# Binding a strand edge and its neighboring helix on a YokE-like PH domain

The edge of a β-strand poses a mixed chemical problem: its backbone offers hydrogen bonds with strict geometry, while the side chains around it range from oily to charged. The site studied here, on a YokE-like PH domain-containing protein from Salinicoccus, placed such an edge beside a helix. All structures and binding effects below were predicted by computation, and none was measured.

Target sequence: MHRKLKSLEDVELYKDEVIGPELVGTIEYEKDGEHSFYGAIIPTTHRLFVNIREADTVKHHPVEYKEITGITTENLLMVGNIIHIWIGNEIIISMKSVSDGKLDKFLNYLYKHRARRLRLDSDASISHTQHHDQQVV

Starting 67-residue minibinder: SRRARVRRLRRALRRALAARRRLRRRGEPMPVIVLKDANGNEIILFLDDEDTDEEIRARFERQLAAQ

Co-folded model of the target and the binder:
């Protein structure tokens, strides 16, 4: 297989779609049992791509930002970070052993562009001020 | 301890939901809640205007249980 996991060159992107910082590693998800594939999670200005290596191909799975309902992260000493991405009510995808630096870059980009994309989708009405409540405990 | 962490996170969620109710009375959305513990673990909840407090709490509890 010659296609790079981190590449979207084979995907028809929107004209103004810009690719952000990715995560690469083992992706785990549960649907009809537990699944584990080596892959990449790639945010863009418009959506999230989950790229999975399957045998001799790379499958590209776009996820609309509105479908992402939550994110959890865990810092495990000596292991690294685990990220869980909650898609709708049924799907959780996970990646382990994510470095602090890559996790921070990915999350900052994702959060910014998810918020912007959803705001742009609602601009057929009056723009609203967004509020963000962050509490450290 | 795990119980103290859970108690603090639940309290933080209650405060965030109370703040959300105040903003909604003014027509202001709260599109996201971010909860962090002392170790830097995060629970991020993306909210729609239609989400009820009960639904948000249920998602929080599912995400908390996954940690």

In the starting model, the binder's second strand paired with target residues T69 to T73, and its second helix lay against target W86. Its first helix and first strand met the target's C-terminal tail. Each variant was made by mutating the best design so far.

## The paired strand and the binder's helices

Relative to the starting design, E42->K made the predicted interaction with the target stronger, and it was carried forward. This second-strand residue hydrogen-bonded to target T73 through its backbone both before and after. Elsewhere, binder I44 gained contact with target L107, while binder V34 left target H132 and binder R62 lost its hydrogen bond to target N89. A positive charge may suit the neighborhood of target D104 better than a negative one, although no salt bridge appeared.

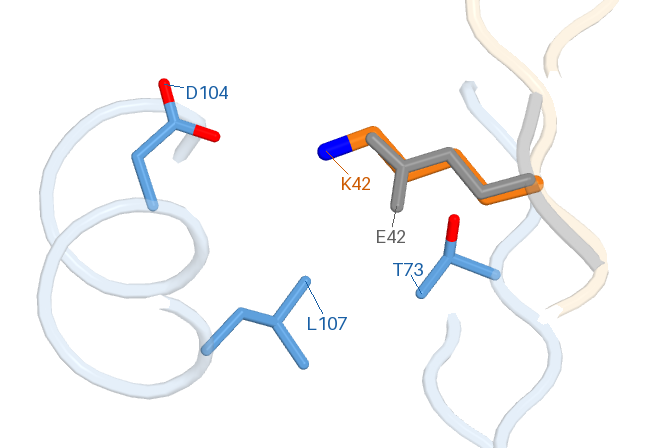
E42->K is shown with the old side chain in gray, the new one in orange, and target T73, D104 and L107 in blue. Dashes in these pictures mark polar contacts in a single prediction; the text goes by what most predictions agree on, which may be fewer bonds.

For predicted binding, N41->Y was detrimental. At the start of the second strand, the asparagine had rested against target E74 and hydrogen-bonded to the backbone of target N75. Tyrosine lost that bond and lay against target T72 and E74. The binder shifted, and its I44 came away from target L107 and Y111, suggesting that the ring was hard to accommodate.

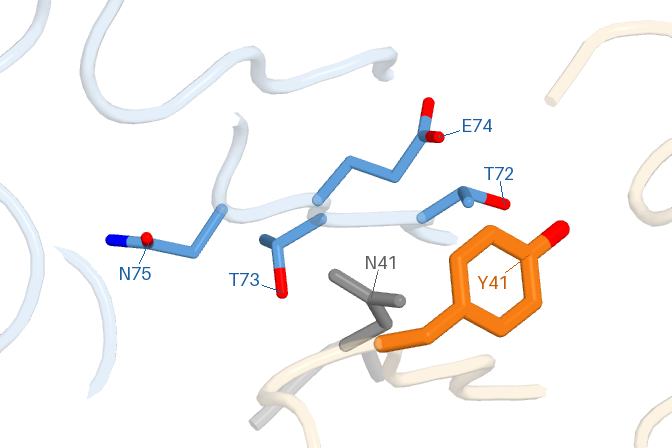
N41->Y is shown with target T72, T73, E74 and N75.

Modelling A16->N suggested essentially unchanged binding, and the mutation was not kept. The alanine, in the first helix, had only grazed target Q135, and asparagine found no lasting partner. The contact between binder I44 and target L107 disappeared here too, so its loss alone seemed to cost little.

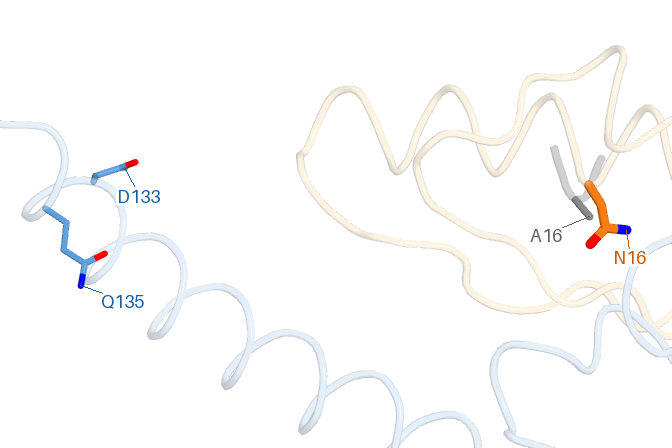
A16->N is shown with target D133 and Q135.

Compared with the best design so far, N41->S made the computed interaction neither stronger nor weaker, and asparagine stayed. Serine gave up the contact with target E74 but preserved the hydrogen bond to the N75 backbone, and the backbone of binder N39 gained a bond to target N75. A small polar side chain was apparently sufficient here.

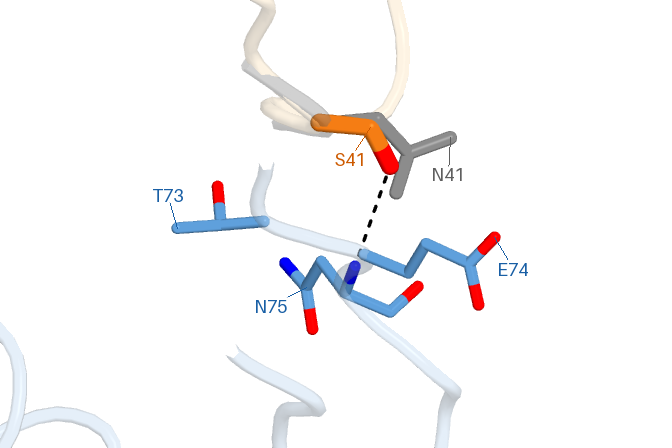
N41->S is shown with target T73, E74 and N75.

Q63->S, in the second helix, was predicted to be detrimental to binding. Glutamine had reached across to hydrogen-bond with the backbone of target I71 while lying against target T72 and W86. Serine lost the bond and only skimmed those side chains, probably because it was too short to span the gap.

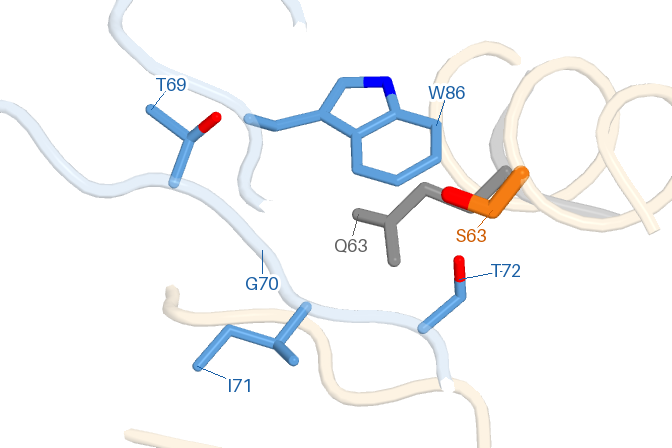
Q63->S is shown with target T69 to T72 and W86.

## The center of the interface

Evaluating L35->K + F46->Q suggested much poorer binding, and the binder could no longer be placed reliably on the target. Binder F46, in the second strand, had nestled among target I68, T69, G70, I71, Y111 and R114 while pairing with the T69 backbone. Binder L35, in the first strand, had made only glancing contact with target Q135. Both mutations replaced hydrophobic side chains with polar ones, and this variant could not separate their effects.

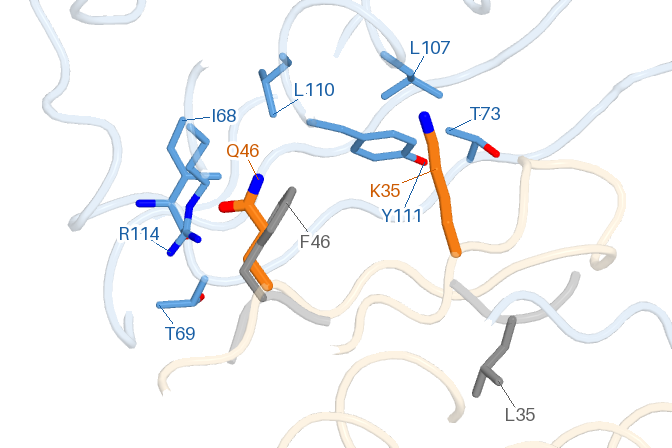
L35->K + F46->Q is overlaid on the earlier design's pose, with target residues including I68, T69, Y111 and R114.

Against the best design so far, F46->R alone made the predicted interaction far weaker, leaving no dependable bound arrangement. The phenyl ring had filled a largely nonpolar space between the target's strand and helix. Arginine is also large, but burying its charge is costly, and it would probably have been repelled by target R114.

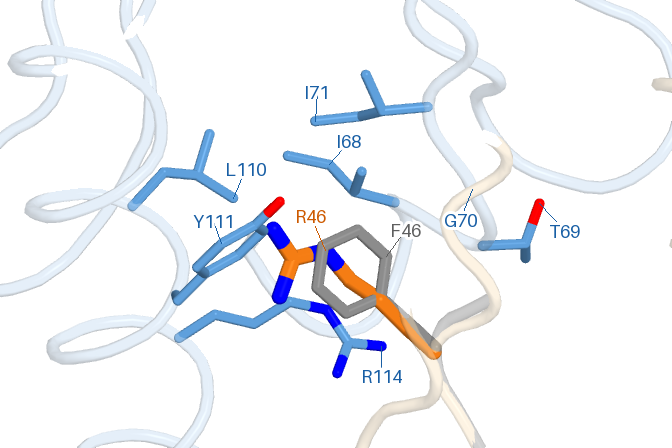
F46->R is overlaid on the earlier design's pose, with target I68 to I71, L110, Y111 and R114.

For modelled binding, R59->K was detrimental. From the second helix, arginine had donated a hydrogen bond to the backbone of target T69, which lysine scarcely reached. Because the charge was unchanged, the difference probably lay in arginine's greater length and the geometry of its guanidinium group.

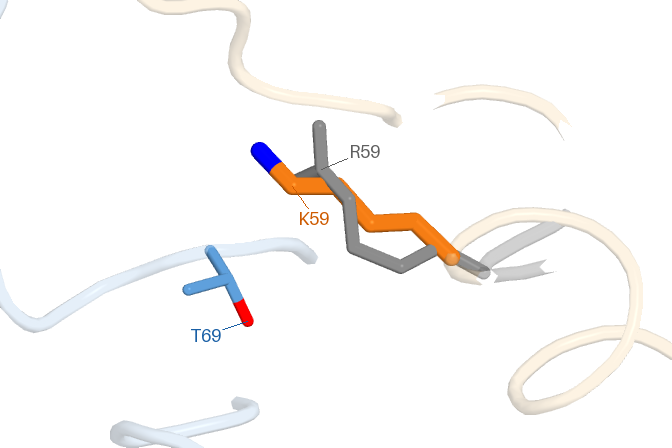
R59->K is shown with target T69.

Modelling I44->L suggested poorer binding. In the middle of the second strand, leucine kept the backbone pairing and packing with target I71 but lost isoleucine's contacts with target L107 and Y111. Binder V32 gained contact with Y111 as binder F46 lost it, and binder Q63 lost its hydrogen bond to target I71. The two residues are isomers, so shape was the likely cause: isoleucine branches next to the backbone, which favors a strand and may have fitted the target helix better.

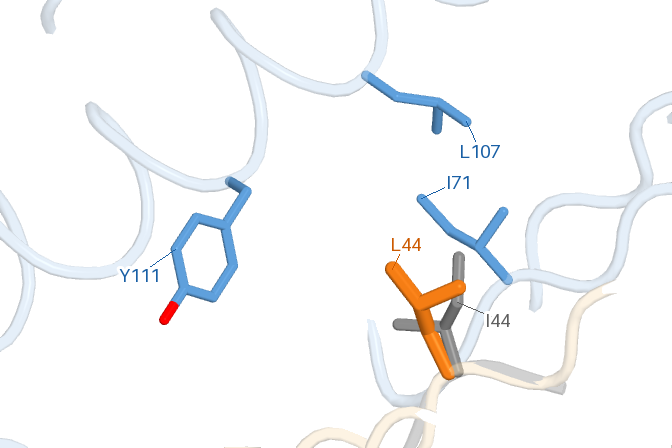
I44->L is shown with target I71, L107 and Y111.

Relative to the best design so far, L35->S made the computed interaction far weaker, and no trustworthy model of the complex emerged. Leucine's marginal contact with target Q135 did not explain so large an effect. More plausibly, it supported the binder's own hydrophobic core, which would also fit the outcome of the earlier variant containing L35->K.

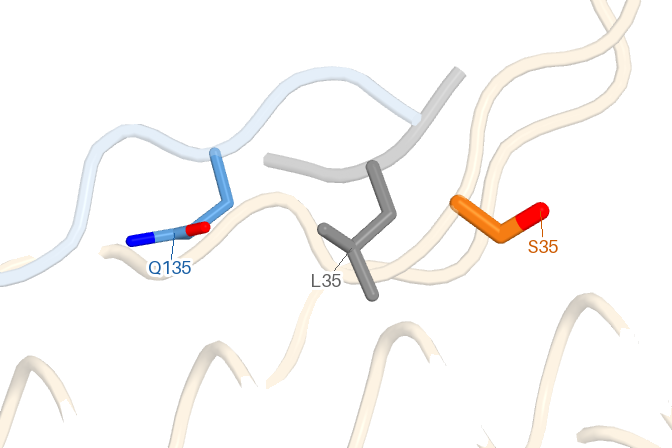
L35->S is shown with target Q135.

## The rim and the binder's sheet

P29->T + Q67->R was about neutral for predicted binding and was not retained. In the loop after the first helix, position 29 traded contact with target H128 for T129. At the binder's C-terminus, arginine stayed against target T72 and E74 but lost glutamine's hydrogen bond to the T73 backbone. Contacts also rearranged around target Y111 and T72. Either both positions were tolerant or their effects cancelled.

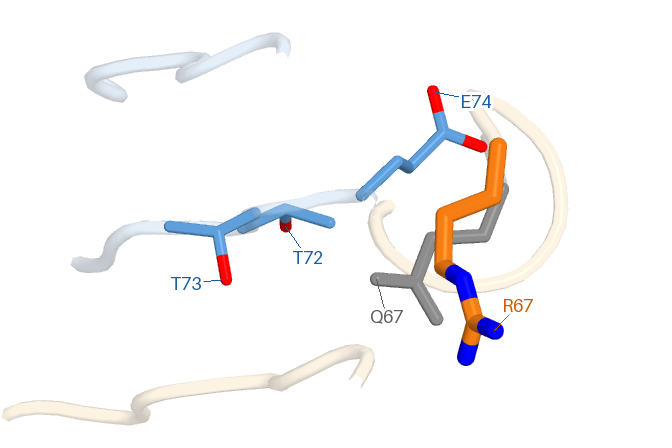
Q67->R is shown with target T72, T73 and E74.

Evaluating N41->H suggested poorer binding. Histidine preserved the contact with target E74 and the hydrogen bond to the N75 backbone, and added packing against N75. Only the contact between binder I44 and target L107 was lost, as in neutral variants, so the contacts did not explain the result. Together with tyrosine and serine, histidine suggested that this position accepted small polar groups more readily than rings.

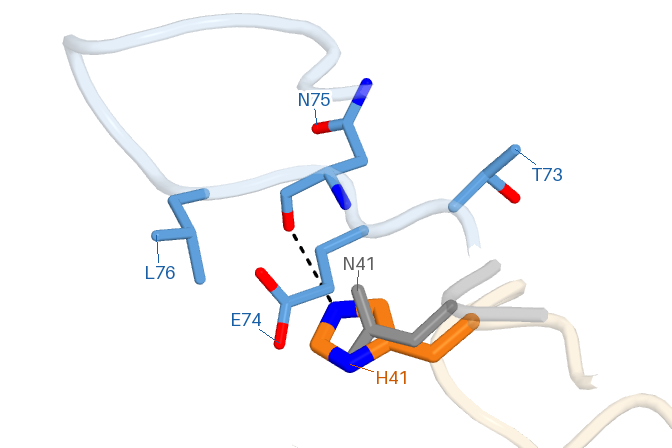
N41->H is shown with target T73, E74, N75 and L76.

Compared with the best design so far, K36->Y weakened the predicted interaction. This first-strand lysine had formed backbone hydrogen bonds with target Q135 and V137 and lain alongside V136. Tyrosine merely leaned on Q135, so the bulky ring may have disturbed the pairing with the target's tail.

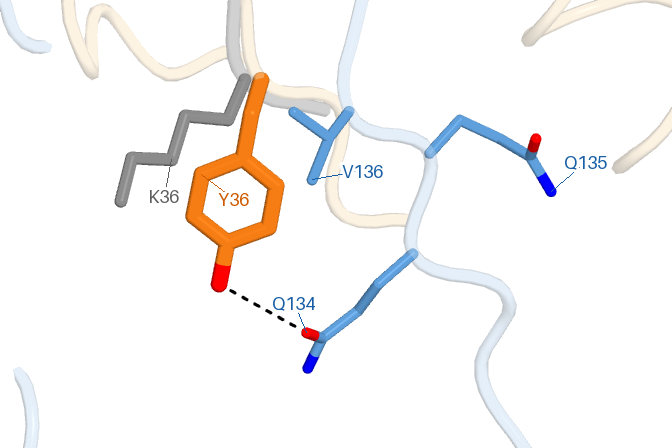
K36->Y is shown with target Q134, Q135 and V136.

For computed binding, L45->F was strongly detrimental. Neither side chain at this second-strand position did more than brush target T69, yet binder Q63 lost its hydrogen bond to target I71, and binder I44 left target L107. Side chains alternate faces along a strand, so residue 45 probably pointed away from I44 and F46 and into the binder, where a larger group could have displaced the second helix.

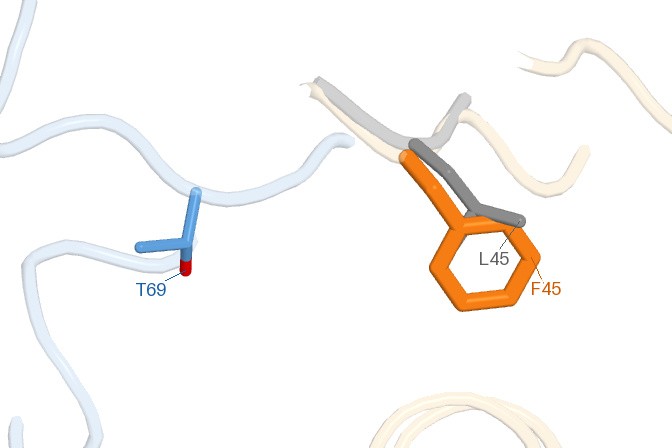
L45->F is shown with target T69.

## The second helix and the loops

Modelling Q63->K suggested better binding, and the mutation joined E42->K in the best design so far. Lysine gave up the hydrogen bond to target I71 but kept the contacts with T72 and W86 and added G70, while binder Q67 lost contact with target E74. Serine had lost the same bond with the opposite outcome, so the useful feature appeared to be a long side chain lying across the target's strand and tryptophan.

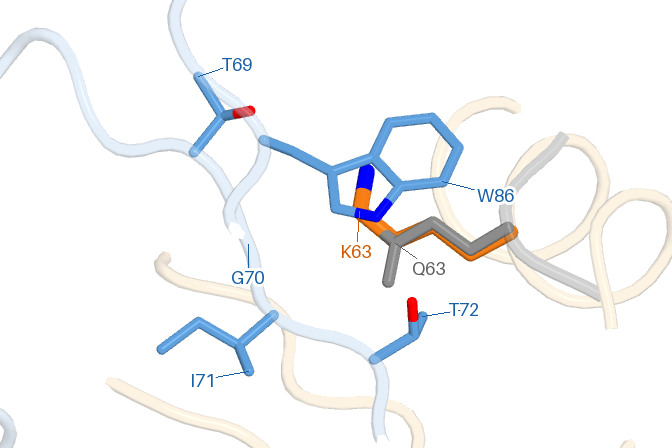
Q63->K is shown with target T69 to T72 and W86.

Relative to that design, R25->A + P31->D strengthened the predicted interaction, and both mutations were carried forward. The loop proline had by then been touching target A115 and T129. Aspartate kept the A115 contact and formed a salt bridge with target R119. Binder P29 also settled against R119 and binder D48 formed a salt bridge with target R114, while binder I43 and Q67 left target T72. Position 25, in the first helix, had no persistent target contact in either form. Charge pairing was a plausible explanation, but removing an arginine could also have eased repulsion, and neither mutation was tested alone.

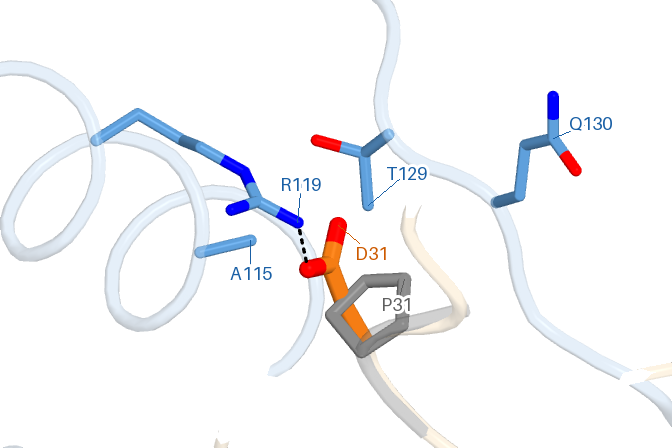
P31->D is shown with target A115, R119, T129 and Q130.

L47->K was predicted to be severely detrimental to binding and was discarded. The leucine, in the loop after the second strand, had only lightly touched target R114, yet with lysine the binder had no well-defined placement. The new charge may have disrupted the binder's own packing or been repelled by R114.

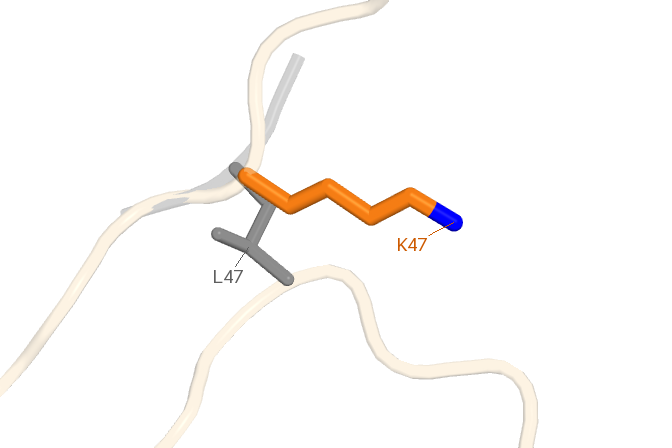
L47->K is shown with no target residue close enough to be drawn.

## The interface as a whole

The best design overall carried R25->A + P31->D + E42->K + Q63->K and was predicted to bind far better than the starting design. Its confidently modelled interface centered on the target's strand edge, W86 and the adjacent helix, and the initial contacts with the tail no longer featured.

Final sequence: SRRARVRRLRRALRRALAARRRLRARGEPMDVIVLKDANGNKIILFLDDEDTDEEIRARFERKLAAQ

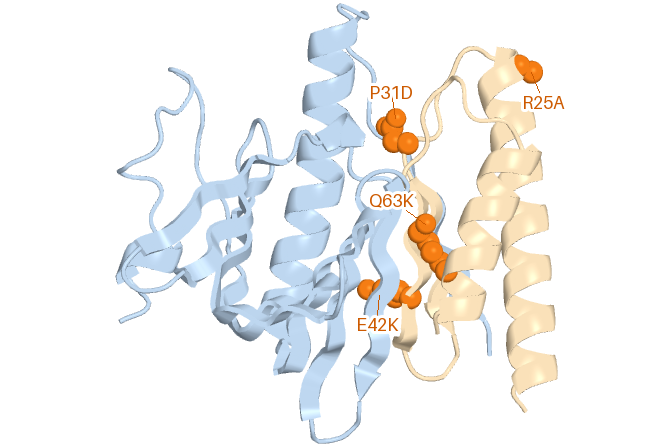
The final complex is shown with the target in pale blue, the binder in pale orange, and side chains that differ from the start as orange spheres.

The predictions favored a binder strand whose backbone paired with target T73, I71 and T69 through positions 42, 44 and 46. Along it, they preferred lysine to glutamate at 42, β-branched isoleucine at 44 and phenylalanine at 46, with a small hydrogen-bonding residue such as asparagine or serine at 41. From the second helix, they favored long side chains: arginine at 59 to reach the target T69 backbone, and lysine at 63 to lie against target T72 and W86. Acidic loop residues at 31 and 48 complemented target R119 and R114, although the gain with D31 was seen only alongside A25.

The predictions disfavored rings at binder positions 36 and 41, a short side chain at 63, and even the conservative mutations I44->L and R59->K. The largest computed losses came from placing a charge at 46 or altering L35, L45 or L47. Those leucines hardly met the target, but probably maintained the fold that presented the binding strand, and the predictions favored leaving them intact.